# Mutations in a minibinder against a nuclear transport factor 2 family protein

Target, from Gammaproteobacteria: MSDTLNDVGSADWQQRRVLALLDECLVPGDVAKLKSLVSGDCRIVFPGFEGRGHAGVDELMSMIEQVFNGCPTKSYDLWIHDRRAVNVHGSLFGRMADGRRMNGTRYTDTFVFDDEGRITDWLVFNDLALLPPA

Starting binder, 88 residues: MSLKVHIIVNNKGRIKIYENIDNIDEVLDEIEDSVDDDDSATVAYGSASSDEGSSSLTIDEELNRRELERLLREIRREVRRLRRRLRR

Folding the sequences together gives this model.
Amino acid sequence: MSDTLNDVGSADWQQRRVLALLDECLVPGDVAKLKSLVSGDCRIVFPGFEGRGHAGVDELMSMIEQVFNGCPTKSYDLWIHDRRAVNVHGSLFGRMADGRRMNGTRYTDTFVFDDEGRITDWLVFNDLALLPPA
Amino acid sequence: MSLKVHIIVNNKGRIKIYENIDNIDEVLDEIEDSVDDDDSATVAYGSASSDEGSSSLTIDEELNRRELERLLREIRREVRRLRRRLRR
């Protein structure tokens, strides 16, 4: 009952932080809020993309607009926690700009945090290359 | 020309991330040594080529020692194959 799960090392805190970044910032396109969750030198790595900090967030949002028909949504199937890091696996749903459908395409996201709880590494892999033709 | 390979190993709630892999054999040996014989590991292996605009990912959950060793051999073959293809 009295266990506090509100620090960077707790699984509950890490999950809430990731959900805030993905569901409350990235999907709705709230760039200002997204920048507030990452460190000023945050390393951002997506398939075919690498960026840093707030400029990296701007470049990421531009890439998402070019690649997808709307930002994909995610299921969260497996959470693996470490002291200042979390890895989540799941599935992607939505459409690519070229019409190909994501209906359970697999992904893995890794987030690393600093002492202040800001994301310092945001590493993303997925199997979008395996999508069938539209 | 760039091929990006990422390997993420989850063992006993610890996450190890291997990227910028120059020597695949050294990384795979380190992974094998990092997981005790009686433990399991969840491994995500991904590759991306910016020149070809392609990516792939596999996730294998709760691998025992024998399954882990088999996966690492397959990853070695795949990375070698991709590096040869991209040089052509």

The site lies mainly on the target's β-strands. Binder I15, in strand 2, rests against target I80, D82 and A85 through N87, while binder L57, in strand 4, sits among target R106 through T108 and F125 through D127. Binder E19 forms a salt bridge with target R43.

All structures and outcomes here are predictions from modelled interfaces, not measurements. Each mutant is made from and compared with the template, the best design so far. Target residues are labelled as such; all others belong to the binder.

## 1. G53L

The G53L mutant is predicted to bind more strongly than the starting design and becomes the template. The loop glycine has no stable contact, whereas leucine reaches the hydrophobic helix residues M63 and V67 of the target. This may steady the loop, since S55 also gains a backbone hydrogen bond with target L128.

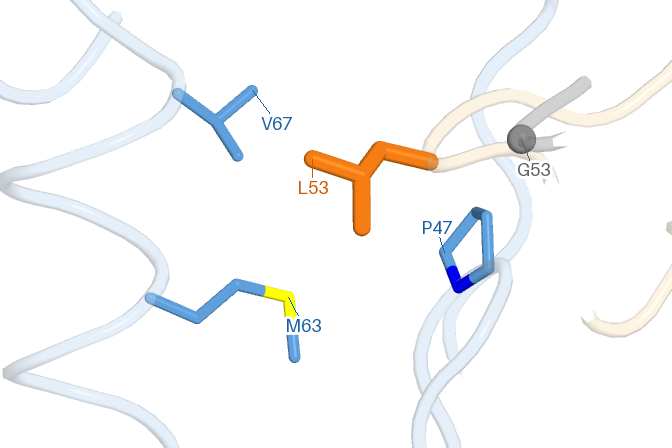
G53L near target P47, M63 and V67, with the old binder overlaid on the new pose (old side chain gray, new orange, target residues blue). Only one of the repeated predictions is pictured each time, with dashes for its possible hydrogen bonds; a bond that most other predictions lack is treated as absent in the text.

## 2. R14K

Versus the template, R14K is predicted to bind worse and is dropped. In strand 2, arginine forms a salt bridge with target D82, which lysine only grazes, and L57 loses contact with target F125. Positive charge alone seems insufficient without arginine's reach and geometry.

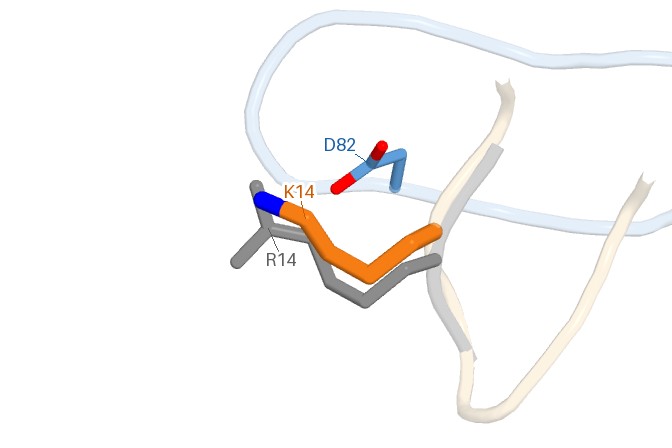
R14K beside target D82.

## 3. E61K

E61K probably impairs modelled binding severely and is discarded. The loop glutamate lies against target L78, but the lysine mutant cannot be placed reliably. Repulsion from nearby target R106 is one possible cause.

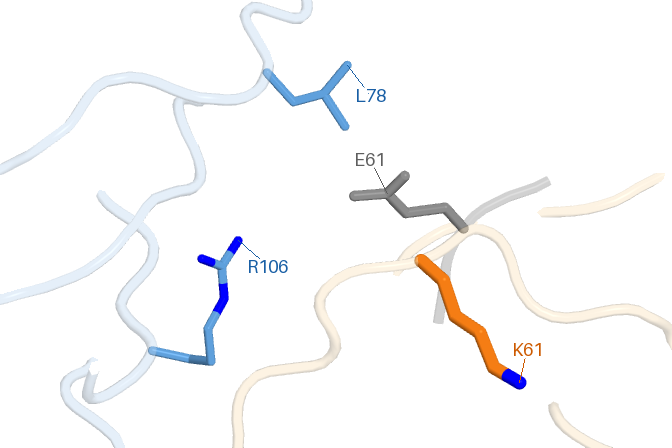
E61K with target L78 and R106.

## 4. G46S

Applied to this binder, G46S is predicted to benefit binding and is carried forward. Glycine in strand 3 scarcely reaches target F125, while serine packs against it, plausibly filling a small gap. I8 also gains target F125 and L57 gains target N126, although A48 loses target P47.

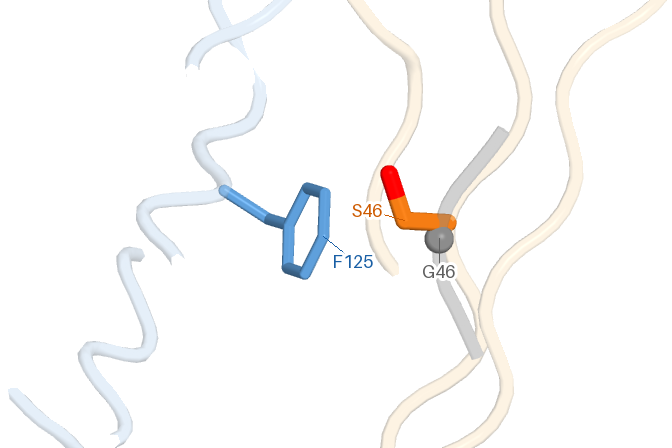
G46S beside target F125.

## 5. A44I

Of the template and the A44I mutant, the better predicted binder is the template, which stays. In strand 3, isoleucine turns a marginal contact with target T108 into packing, and E61 gains a hydrogen bond to target H89. However, I59 loses target R106, which may offset those gains.

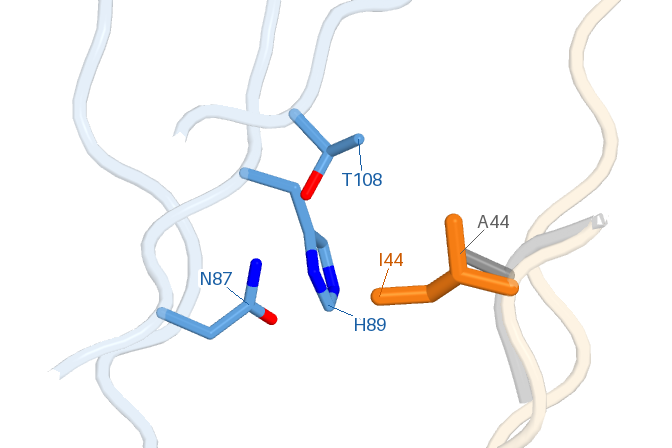
A44I with target N87, H89 and T108.

## 6. S46M

For S46M, the computed call is much worse binding, and serine stays. Methionine gives up target F125 and only brushes target N126. S55 loses its backbone bond with target L128 and I59 its contact with target R106, suggesting that the longer side chain disturbs the surrounding fit.

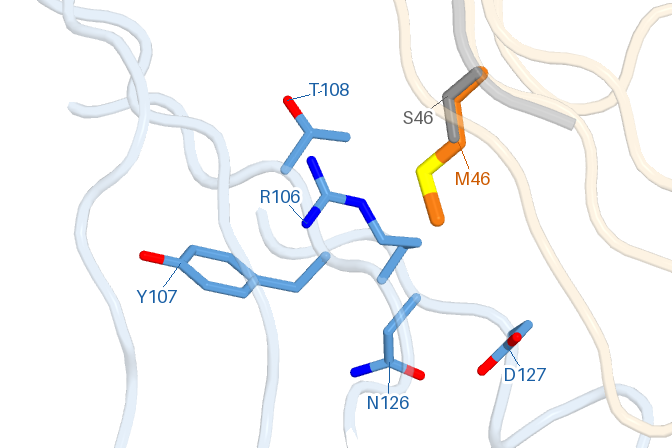
S46M near target R106, Y107, T108, N126 and D127, with the old binder overlaid on the new pose.

## 7. S46P

The S46P mutant is predicted to bind far less strongly than the template and is dropped. Serine's contact with target F125 gives way to an uncertain pose. Proline lacks a backbone NH and restricts backbone geometry, so it may distort strand 3.

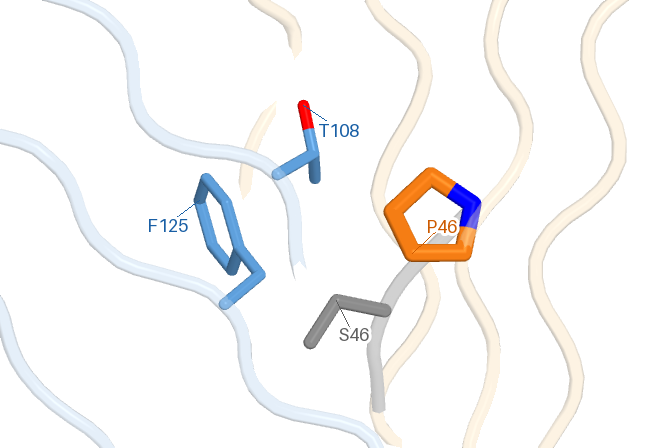
S46P with target T108 and F125.

## 8. E52I

Versus the template, E52I is expected to bind much worse and is rejected. The loop glutamate shares a backbone hydrogen bond with target G48; isoleucine makes no lasting contact. The binder shifts, and despite gains that include a salt bridge from D60 to target R106, S55 loses target P47, L128 and A129. A β-branched residue may disfavor the loop's bound shape.

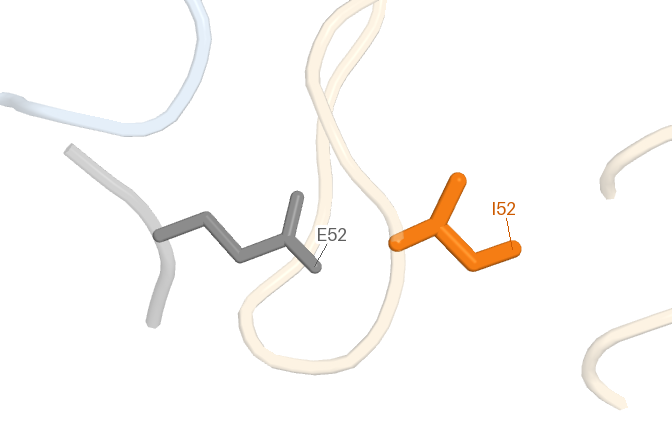
E52I, with the old binder overlaid on the new pose and no target residue close enough to draw.

## 9. L57K

L57K probably weakens modelled binding greatly and is not kept. Leucine nestles among target R106 through T108 and F125 through D127, with a backbone hydrogen bond to the last of these. The mutant has no dependable pose, perhaps because lysine would bury a charge near target R106.

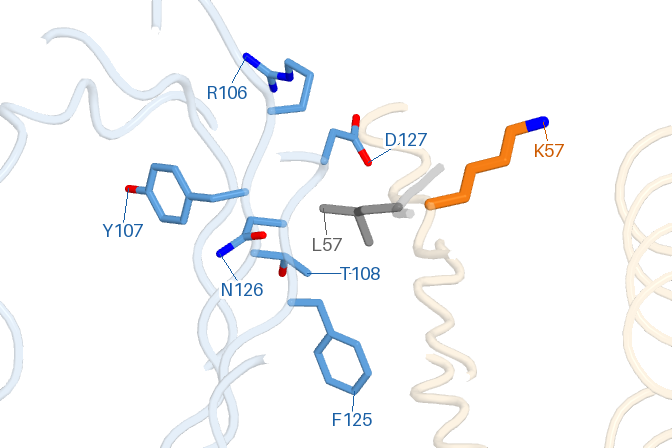
L57K among target R106, Y107, T108, F125, N126 and D127.

## 10. N10G and S56N

Applied together, N10G and S56N are predicted to benefit binding, and both enter the template. Glycine in strand 1 largely gives up asparagine's contact with target I80, while position 56 in strand 4 still only skims target D127 and A129. Elsewhere, T42 gains packing with target L78 and A44 with target T108. Strand 3 may settle closer, but neither mutation can be credited alone.

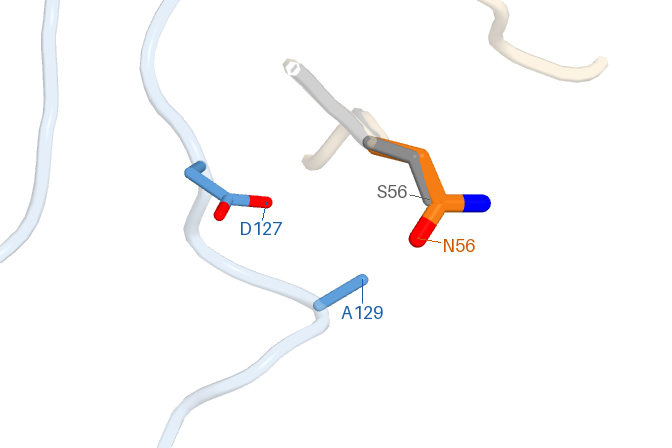
S56N with target D127 and A129.

## 11. S46M

Between the updated template and its S46M mutant, the template is by far the better predicted binder and stays. Methionine keeps target F125 this time, but E52 and S55 lose backbone bonds with target G48 and A129, respectively, and S54 loses target L128. Bulk again appears to unsettle the loop.

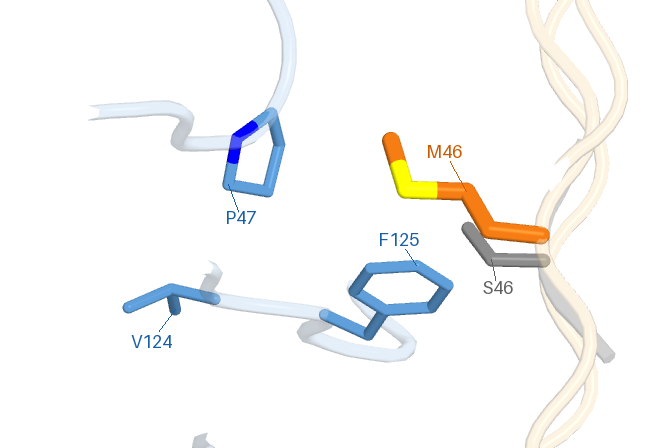
S46M with target P47, V124 and F125.

## 12. E52S

The prediction for E52S is much worse binding, so it is dropped. The template's backbone bond with target G48 gives way to a complex with no reliable arrangement. Serine could form the same bond, so the contacts do not explain the loss.

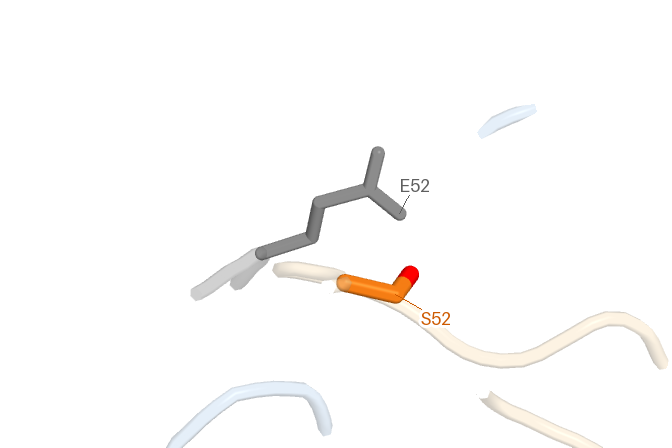
E52S, with no target residue near enough to show.

## 13. A44I

On the present template, the A44I mutant is predicted to bind about as strongly as its parent, and alanine stays. Both side chains contact target T108. L53 gains target F46 and E61 bonds to target H89, while T42 loses target L78. In neither background does the extra bulk bring a net gain.

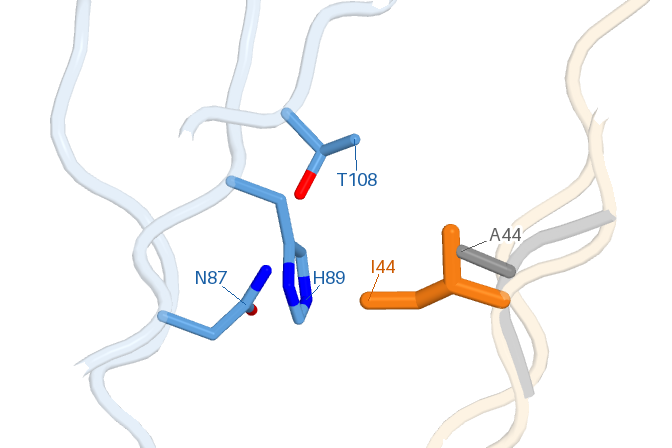
A44I beside target N87, H89 and T108.

## 14. I15E

Versus the template, I15E is predicted to bind far worse and is discarded. Isoleucine covers target I80 through D82 and A85 through N87, with a backbone hydrogen bond to target D82. The mutant finds no convincing pose; glutamate plausibly sacrifices nonpolar packing and repels that aspartate.

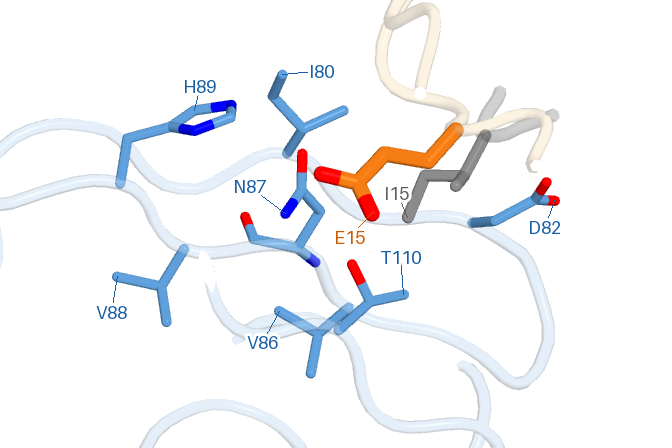
I15E overlaid on the earlier pose, with target I80, D82, V86, N87, V88, H89 and T110.

## 15. S46F

S46F probably impairs computed binding severely and is rejected. Serine fits against target F125, whereas the phenylalanine mutant cannot be positioned with confidence. As with methionine, the space seems too small, even though the neighbor is aromatic.

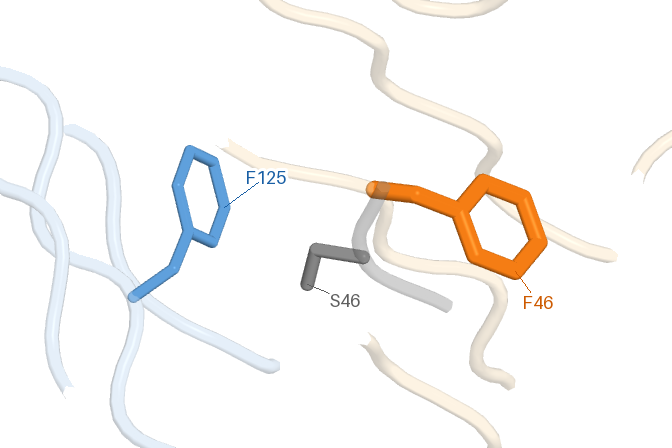
S46F overlaid on the earlier pose, beside target F125.

## 16. E19Q

Applied to this binder, E19Q is predicted to be highly detrimental to binding and is not retained. Neutralizing this strand 2 residue removes the salt bridge with target R43. The binder adopts a different pose, in which glutamine meets target L19, L22, D23, K74 and Y76. The charge pair may therefore help set the binder's orientation.

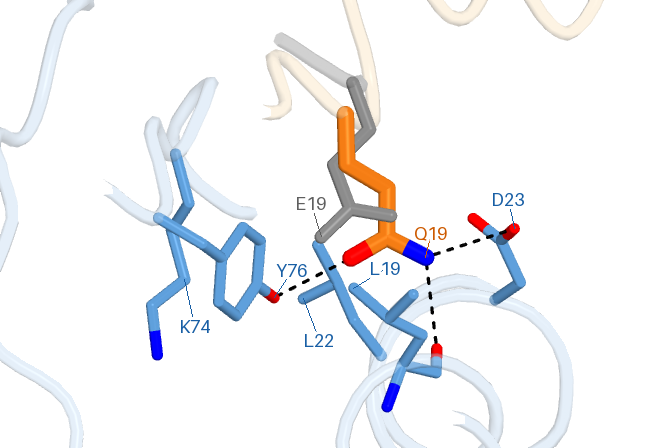
E19Q with target L19, L22, D23, K74 and Y76, the old binder overlaid on the new pose.

## 17. S55H

Of the template and S55H, the template is predicted to bind far better and stays. The loop serine contacts target P47, hydrogen-bonds to the backbone of target N126, and pairs its own backbone with target L128 and A129. Histidine merely grazes target D127, and E52 loses its bond with target G48. The ring is likely too large for this close approach.

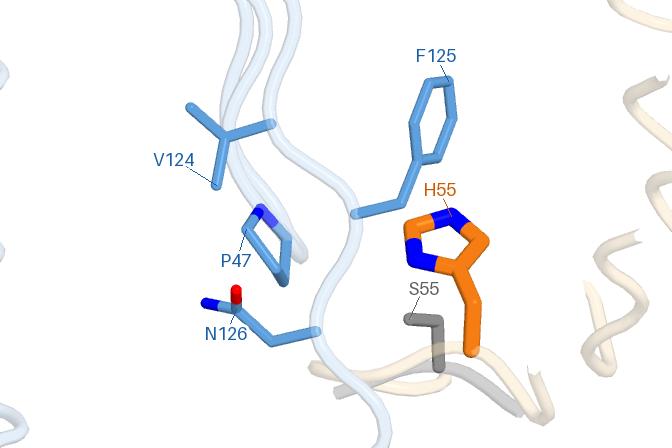
S55H with target P47, V124, F125 and N126.

## 18. E52Q

For E52Q, the computed call is better binding, and the mutant becomes the template. The backbone bond moves from target G48 to target P47, and glutamine packs against target P47, M63 and L128. E19 gains target L123, while S54 loses target L128. Unlike isoleucine or serine, glutamine sheds the charge while keeping glutamate's length and shape, which may let it lie on this nonpolar patch.

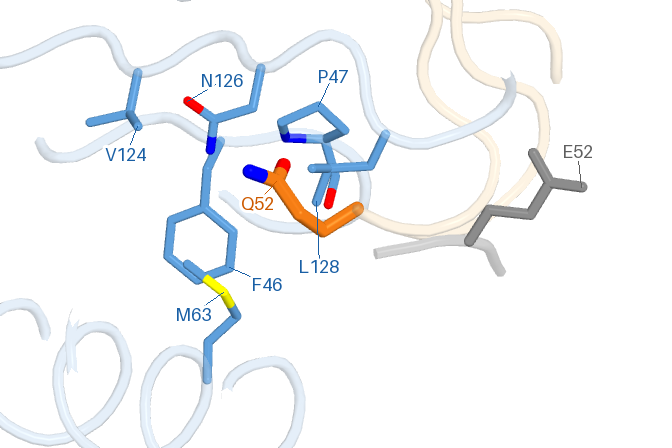
E52Q with target F46, P47, M63, V124, N126 and L128, the old binder overlaid on the new pose.

## 19. T42V and D51Y

The mutant carrying T42V and D51Y is predicted to bind much less strongly than the template and is dropped. Valine in strand 3 keeps target I80 but loses target L78. In the loop, tyrosine loses aspartate's faint contacts with target P47 and G48. L53 gains target P47 and L128, but Q52 loses its backbone bond with target P47, S55 its packing there, and E19 its contact with target L123. The two mutations' effects cannot be separated.

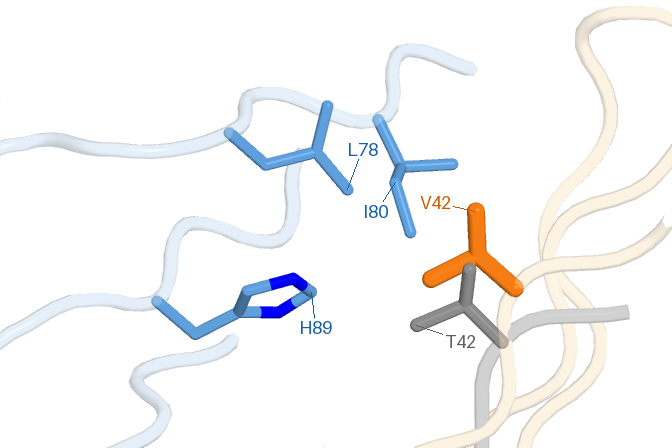
T42V with target L78, I80 and H89.

## The resulting design and what the target favors

The best design is mutant 18, which carries N10G, G46S, E52Q, G53L and S56N. It is predicted to bind far better than the starting binder, with a confidently modelled interface.

Final sequence: MSLKVHIIVGNKGRIKIYENIDNIDEVLDEIEDSVDDDDSATVAYSSASSDQLSSNLTIDEELNRRELERLLREIRREVRRLRRRLRR

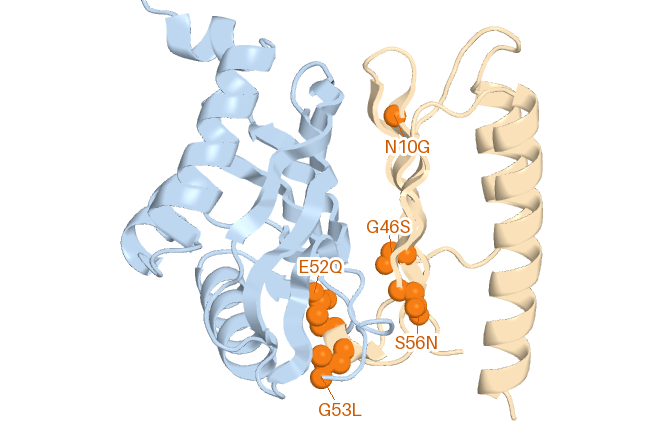
The final complex, with the target pale blue, the binder pale orange and side chains that differ from the start as orange spheres.

The predictions favor hydrophobic anchors at binder positions 15 and 57, each supported by a backbone hydrogen bond. Around them, they favor complementary charges: R14 near target D82, E19 opposite target R43, and E61, which pairs with target R106 in the final model. Position 46 does best with serine against target F125, and alanine suffices at 44.

In the loop, the predictions favor a small hydrogen-bonding serine at 55 and a long, neutral glutamine at 52. Leucine is preferred to glycine at 53, although its helix contacts are not among those of the final model.

The changes to avoid, on these predictions, are charging the hydrophobic anchors, disrupting the charge pairs even with conservative substitutions, placing proline at 46, adding bulk at 46 or 55, and using a short or β-branched residue at 52.